# Minibinder mutations against a Halopseudomonas YdcH family protein

A phenylalanine in a loop is the only aromatic residue of this site on the YdcH family protein from Halopseudomonas. The rest is largely helical, mixing charged and aliphatic side chains. All structures and binding changes described here are computed predictions, not measurements.

Target sequence: MSAPHDICQDLNMTGEEMHERRKNDSELDELMTEYGDLDRRIVDAEKPTSAFISDEEMTAMKSQRLELKDRIMQRVESSQAGG

Starting minibinder, 94 residues: PPPSLAERYAEFLRDRERRSPGFRERFARHLREFFERHGLPLPAPLAAPDPSLADLAEALAGLSREELDRVGVVVIVASGSAEALRRFLRIVRQ

A model of the two together, with the target as the first chain:
Amino acid sequence: MSAPHDICQDLNMTGEEMHERRKNDSELDELMTEYGDLDRRIVDAEKPTSAFISDEEMTAMKSQRLELKDRIMQRVESSQAGG
Amino acid sequence: PPPSLAERYAEFLRDRERRSPGFRERFARHLREFFERHGLPLPAPLAAPDPSLADLAEALAGLSREELDRVGVVVIVASGSAEALRRFLRIVRQ
């Protein structure tokens, strides 16, 4: 399961570099916030003590997390490509 | 004056219905299933067979913050949109 630090690893950047990018790119900041919120919900739903969710609900959340990750990667790569 | 909580949920729900016709029916169905699955009492506005957007907004406005946070999964399933979840949670967390 992904955490916000795992997405930084996939992007080959440090957490500090991500922090600076978010300060200077409000759209990236919003996407990272959405990703973190959704990831936390997925992690919480997988815990044995958590509220029961259906397989369809879990699949929908994981699909949206992947979509957000792709949008974040594209946003970051677009900024880097300009350099 | 600022809009009431029910008005904010109604605006959210109207916007989702506008973006994806049929959202109201999907949201109502999944929301009922959510309450049944968790053994929670069904809010009275959801007892009607075809709840209006106003009925759904009233039901949401009667829930606790903890219940509304858990309802976020219904928003994802009915809308297919992480952006919709984020907007919903923004209302919940005010």

Initially, binder helix 2 meets target Phe52, helix 4 lies against target Glu57, Ala60 and Met61, and helix 5 runs from target Glu30 to Arg41. Each step mutates the best binder so far, called the template, and is compared with it.

## 1. H30K/G80K

H30K/G80K is predicted to strengthen binding and becomes the template. In helix 2, binder His30 has no stable contact, whereas Lys30 forms a salt bridge with target Glu56. Binder loop position 80 keeps its backbone hydrogen bond to target Gln64. The new charge pair is a plausible cause, though neither mutation is tested alone.

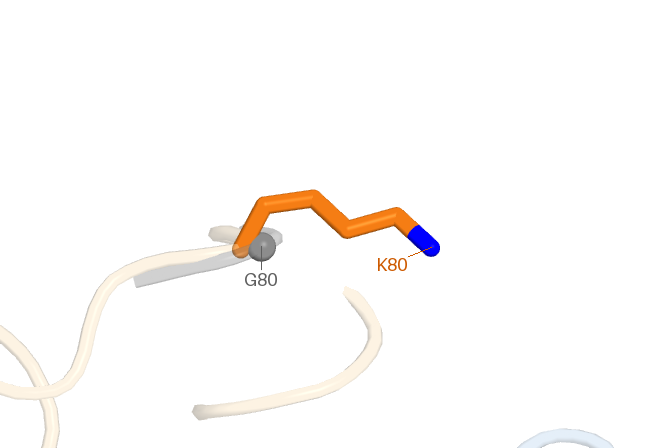
G80K, with no target residue near enough to draw; close-ups show old side chains in gray, new ones in orange and target residues in blue. In every panel, a dashed line is a polar contact in that particular model; the text counts only contacts that most of the models share.

## 2. R70D/K80R

R70D/K80R is predicted to bind worse and is dropped. No reliable bound arrangement emerges. In the template, Arg70 of helix 4 has no lasting contact, and Lys80 bonds to target Gln64 through its backbone, so these contacts leave the result unexplained.

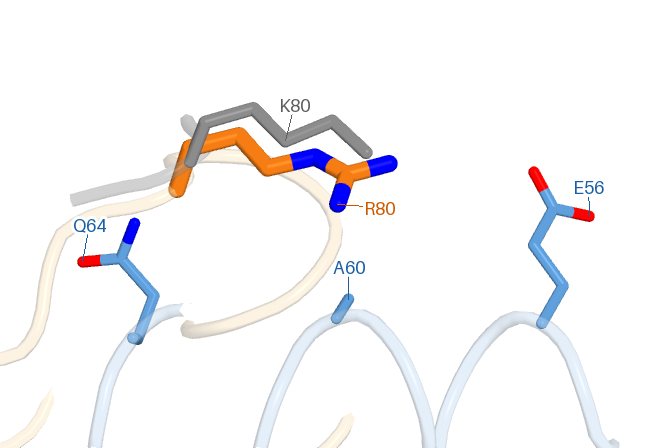
K80R with target Glu56, Ala60 and Gln64.

## 3. E33R/R37N

With E33R/R37N, the modelled interface improves greatly, giving a new template. The binder shifts, and helix 2 engages the target loop differently. Binder Arg37 gives up its bonds to the Phe52 backbone and Glu57; the shorter Asn37 hydrogen-bonds to the target Thr49 backbone and still touches Phe52.

Binder Lys30 takes over both vacated bonds and also rests against Phe52, as does Arg33, whose predecessor had no stable contact. This fuller grip on the loop apparently outweighs contacts lost at target Ala60, Gln64 and Leu68.

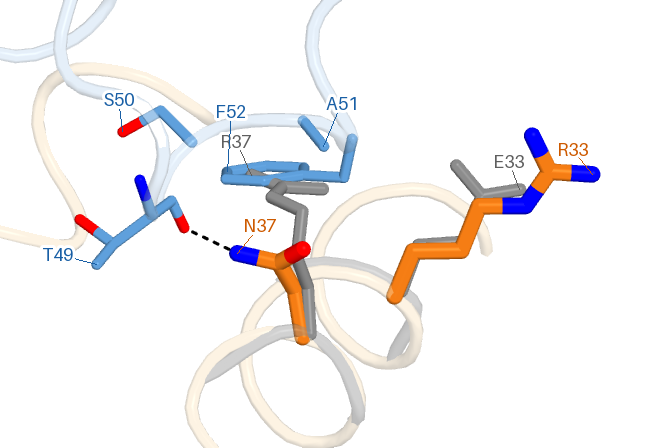
E33R/R37N with target Thr49, Ser50, Ala51 and Phe52, the old binder superposed on the new pose.

## 4. K80I/L89Y

K80I/L89Y is predicted to be strongly deleterious and is discarded. The complex cannot be modelled with confidence. In the template, Lys80 only grazes target Gln64, while Leu89 of helix 5 sits against target Asp37 and Arg41. A tyrosine ring may crowd that spot, although the isoleucine could also contribute.

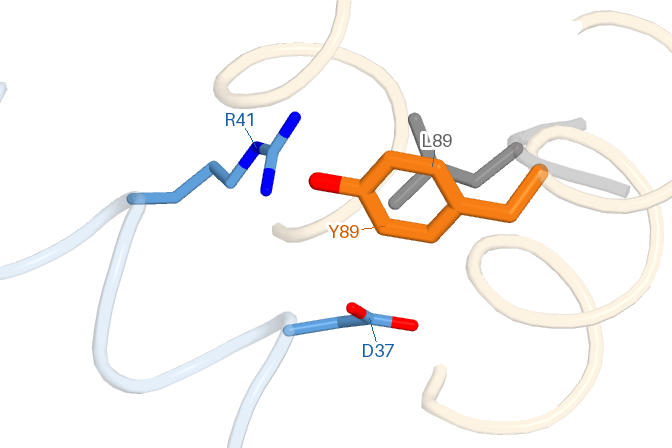
L89Y with target Asp37 and Arg41, the variant superposed on the template's pose.

## 5. V73A/I76L/E83A

Predicted binding is sharply reduced by V73A/I76L/E83A, and the template stands. The variant has no dependable pose. On the template's helix 4, Val73 contacts target Arg41 and Ile53, and Ile76 contacts target Leu38 and Met61; Glu83 of helix 5 merely brushes target Glu34. Shrinking one hydrophobic side chain and reshaping the other probably spoils their fit.

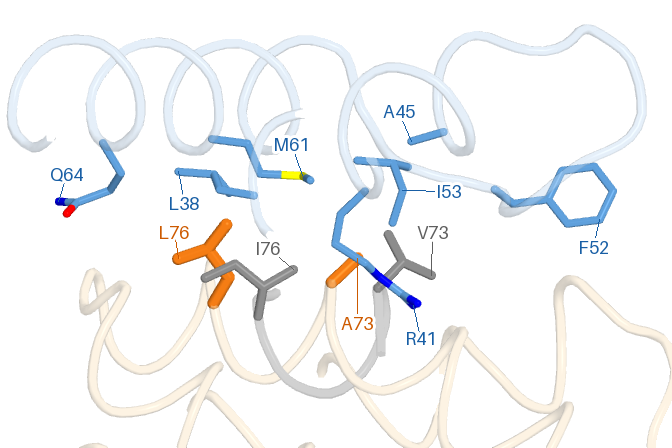
V73A/I76L with target residues including Leu38, Arg41, Ile53 and Met61.

## 6. K30H/N37R

K30H/N37R, restoring two starting residues, is predicted to bind much worse and is rejected. The binder moves again. His30 keeps none of the lysine's contacts with target Phe52 and Glu57. Arg37 reaches target Ser54 and Glu57 but loses the Thr49 bond, and binder Arg33 and Phe34 leave Phe52. A substitute salt bridge seems poor compensation for loosening the loop.

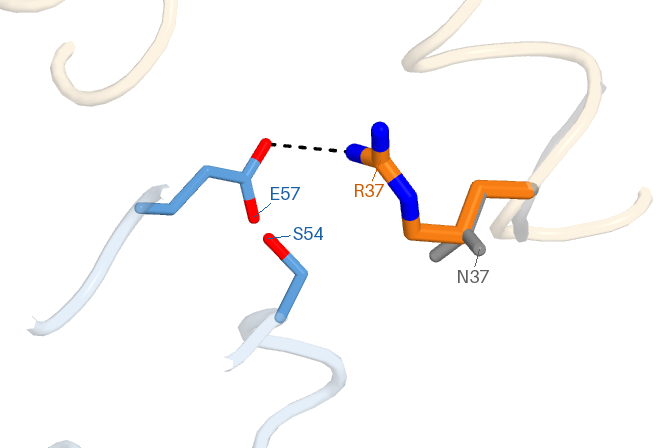
N37R with target Ser54 and Glu57, the old binder superposed on the new pose.

## 7. R86A/L89S

R86A/L89S is predicted to be roughly neutral and is not adopted. Ala86 keeps the arginine's contact with target Glu34 but not Thr33, and Ser89 scarcely reaches target Asp37 and Arg41. Binder Arg93 also ceases to sit near the like-charged target Arg41. These two helix 5 positions appear to tolerate small residues.

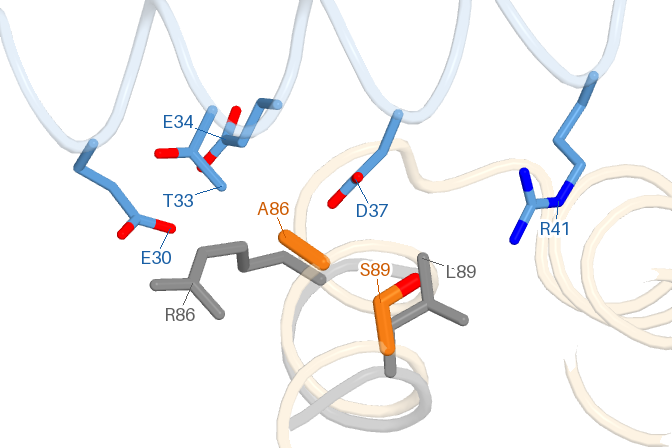
R86A/L89S with target Glu30, Thr33, Glu34, Asp37 and Arg41.

## 8. R33E/K80N

R33E/K80N is predicted to be beneficial and is carried forward. Binder Glu33 lies against target Phe52 just as arginine does, so that contact needs no positive charge. Asn80 restores the backbone hydrogen bond to target Gln64, and binder Ala82 regains target Leu68, though binder Arg93 approaches target Arg40. Better seating of the loop after helix 4 may explain the gain.

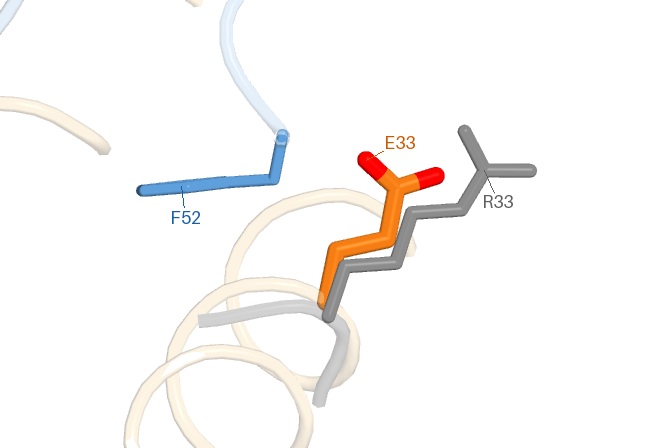
R33E with target Phe52.

## 9. E33R/E83Q

The modelled interface deteriorates markedly with E33R/E83Q, so the template is kept. Residue 33 still touches target Phe52, and residue 83 still grazes target Glu34. Elsewhere, binder Asn37 loses its bond to target Thr49, which may outweigh new contacts with target Phe52, Gln64 and Glu30. Arg33 is part of the gain in step 3, so it is not consistently unfavorable.

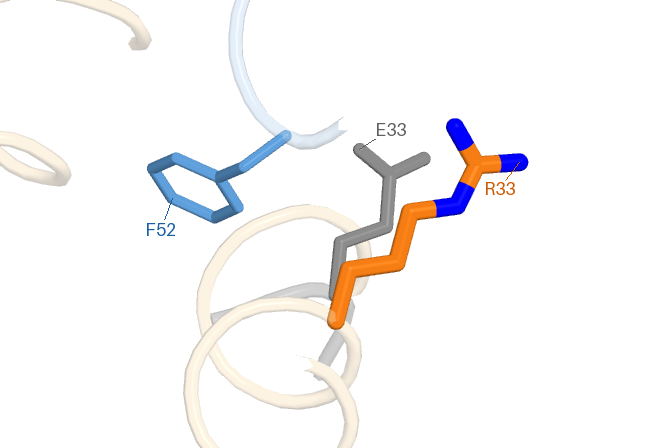
E33R with target Phe52.

## 10. G22E/A28V/F35Y

G22E/A28V/F35Y is predicted to bind better and becomes the template. None of these helix 2 positions has a stable target contact before or after. However, binder Val73 gains target Ile53 and Met61, and binder Leu85 gains target Arg41. The effect is presumably indirect, perhaps through helix stability or packing within the binder.

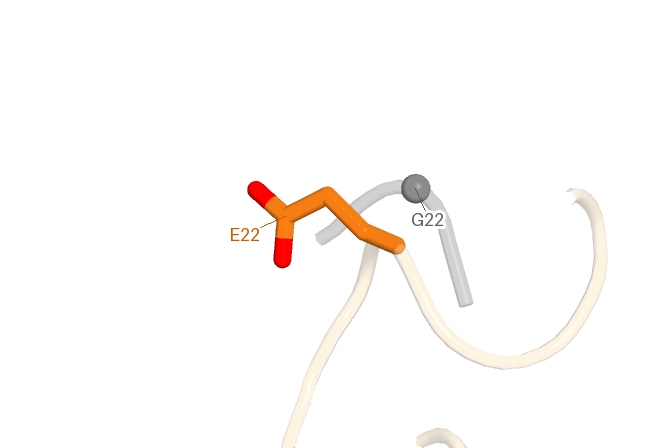
G22E, with no target residue near enough to draw.

## 11. E33Q/L85M

E33Q/L85M is predicted to weaken binding and is set aside. Gln33 keeps target Phe52, and Met85 on helix 5 meets the same target residues as leucine: Asp37, Leu38 and Arg41. Binder Ala82 and Arg86, however, lose target Leu68 and Glu30, respectively. The longer, flexible methionine may seat the helix differently.

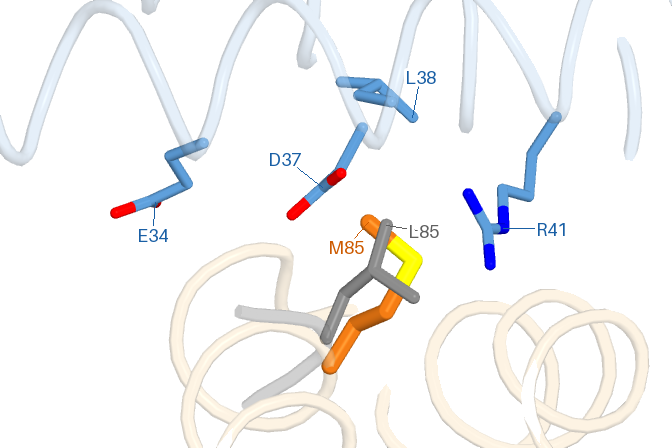
L85M with target Glu34, Asp37, Leu38 and Arg41.

## 12. N37T/A82R

Predicted binding is greatly reduced with N37T/A82R, which is not retained. Binder Thr37 lacks the bond to target Thr49 and hardly reaches Phe52, possibly because it is too short. Arg82 keeps target Leu68 and adds Gln64 and a salt bridge to Glu67, but lies near the positive Arg71. Binder Lys30, Ile76 and Leu85 each lose a packing contact, suggesting a generally looser fit.

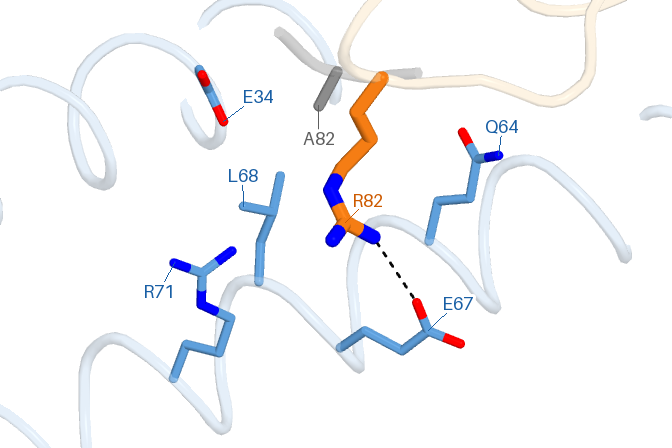
A82R with target Glu34, Gln64, Glu67, Leu68 and Arg71.

## 13. E83R/R93Y

E83R/R93Y leaves predicted binding essentially unchanged, and the template stays. Binder Arg83 gains a salt bridge to target Glu34 but sits near target Arg71. Tyr93 gives up both the arginine's salt bridge to target Asp37 and its proximity to target Arg40. Each mutation pairs an electrostatic benefit with a cost, and these may cancel.

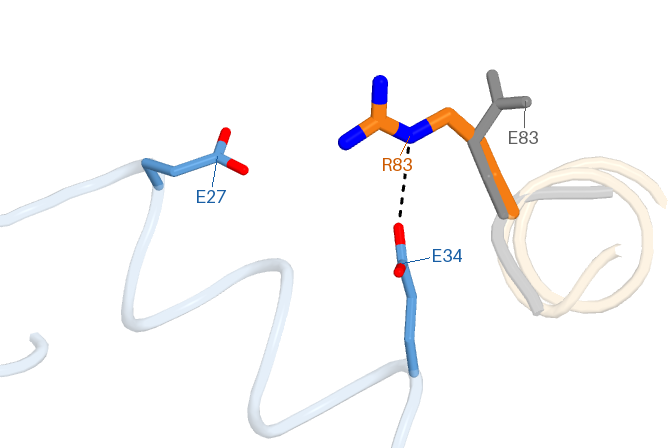
E83R with target Glu27 and Glu34.

## 14. L85K/R86K/L89R

L85K/R86K/L89R is predicted to weaken binding severely and is dropped. No credible complex is obtained. In the template, Leu85 contacts target Asp37, Leu38 and Arg41, Arg86 pairs with target Glu34, and Leu89 touches target Asp37. Replacing both leucines with cations probably sacrifices hydrophobic packing and introduces repulsion from target Arg41.

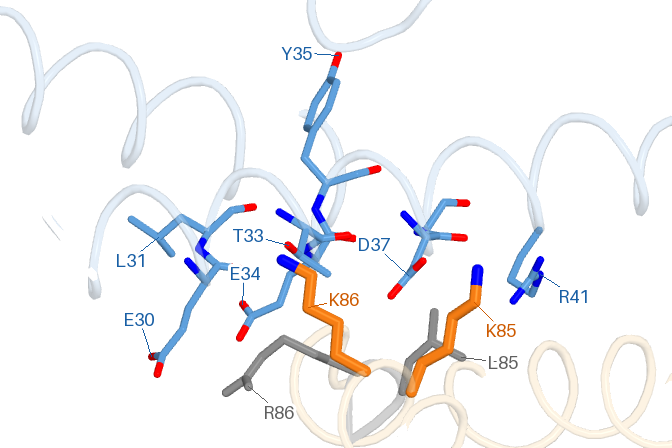
L85K/R86K with target residues including Glu34, Asp37, Leu38 and Arg41, the variant superposed on the template's pose.

## 15. K30R/N37R/D69E

K30R/N37R/D69E is predicted to bind far worse and is not kept. Binder Arg30 reproduces the lysine's contacts, and Glu69 in helix 4 preserves the salt bridge to target Arg41 while adding a backbone hydrogen bond. Binder Arg37 touches target Thr49 without hydrogen-bonding to it, and binder Phe34 loses Phe52, as in step 6. Replacing Asn37 is the likeliest cause, though packing on target Met61 and Leu68 also changes.

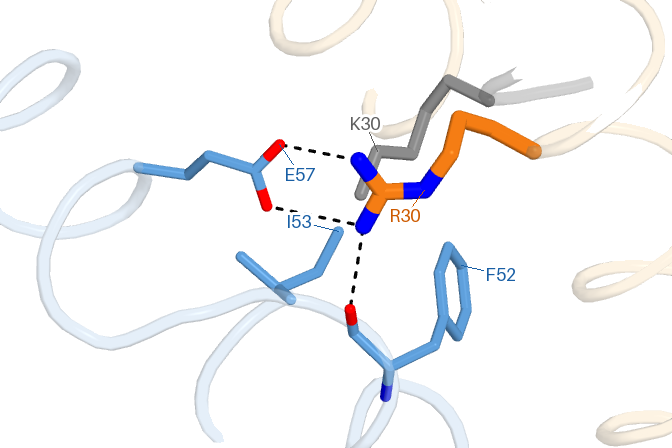
K30R with target Phe52, Ile53 and Glu57.

## 16. K30H/L89R

K30H/L89R is predicted to be highly deleterious and is discarded. The model finds no convincing pose. Histidine is shorter than binder Lys30 and mostly neutral, a poor substitute against target Phe52 and Glu57. Arginine replaces binder Leu89 at target Asp37, close to two target arginines. Either mutation could be responsible.

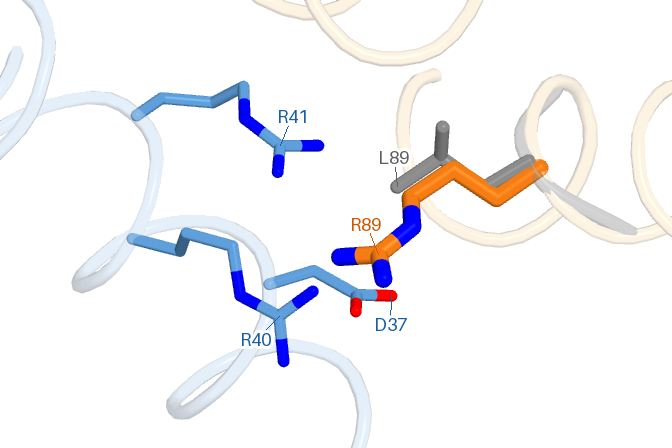
L89R with target Asp37, Arg40 and Arg41, the variant superposed on the template's pose.

## The resulting design

The best design is the template from step 10, which differs from the start by G22E/A28V/H30K/F35Y/R37N/G80N. It is predicted to bind far better than the starting binder, with a confidently modelled interface.

Final sequence: PPPSLAERYAEFLRDRERRSPEFRERFVRKLREFYENHGLPLPAPLAAPDPSLADLAEALAGLSREELDRVGVVVIVASNSAEALRRFLRIVRQ

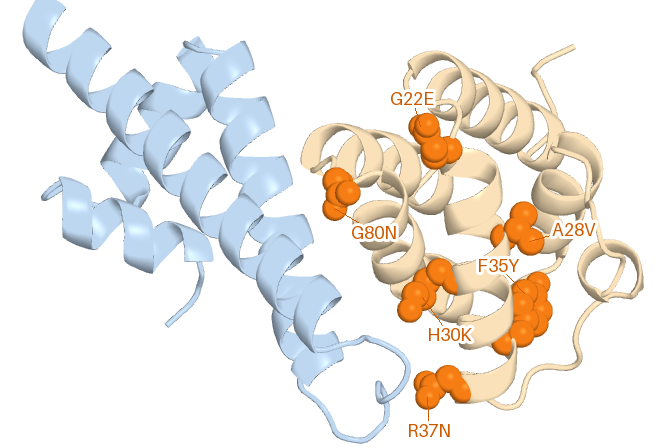
The final complex, with the target pale blue, the binder pale orange and side chains that differ from the start as orange spheres.

## What the target favors

Every step combines mutations, so single-position preferences are inferences. The predictions chiefly favor surrounding target Phe52 with binder residues 30, 33, 34 and 37. Position 30 suits a long cation such as lysine, which bonds to the Phe52 backbone and target Glu57. Position 37 suits asparagine, whose amide can pair with the loop: every variant seen to lose its hydrogen bond to target Thr49 has much weaker predicted binding.

On the target's helices, the predictions favor branched hydrophobic side chains, with binder Val73, Ile76 and Leu85 covering target Leu38, Arg41 and Met61, and Val73 also reaching the loop. Binder Asp69 supplies an acidic partner for target Arg41. Binder positions 86 and 93 appear more permissive.

The predictions argue against histidine at binder position 30, arginine or threonine at 37, shrinking or reshaping the pair at 73 and 76, lysine at 85, and tyrosine or arginine at 89. They give little support to adding helix 5 salt bridges that also bring like charges together.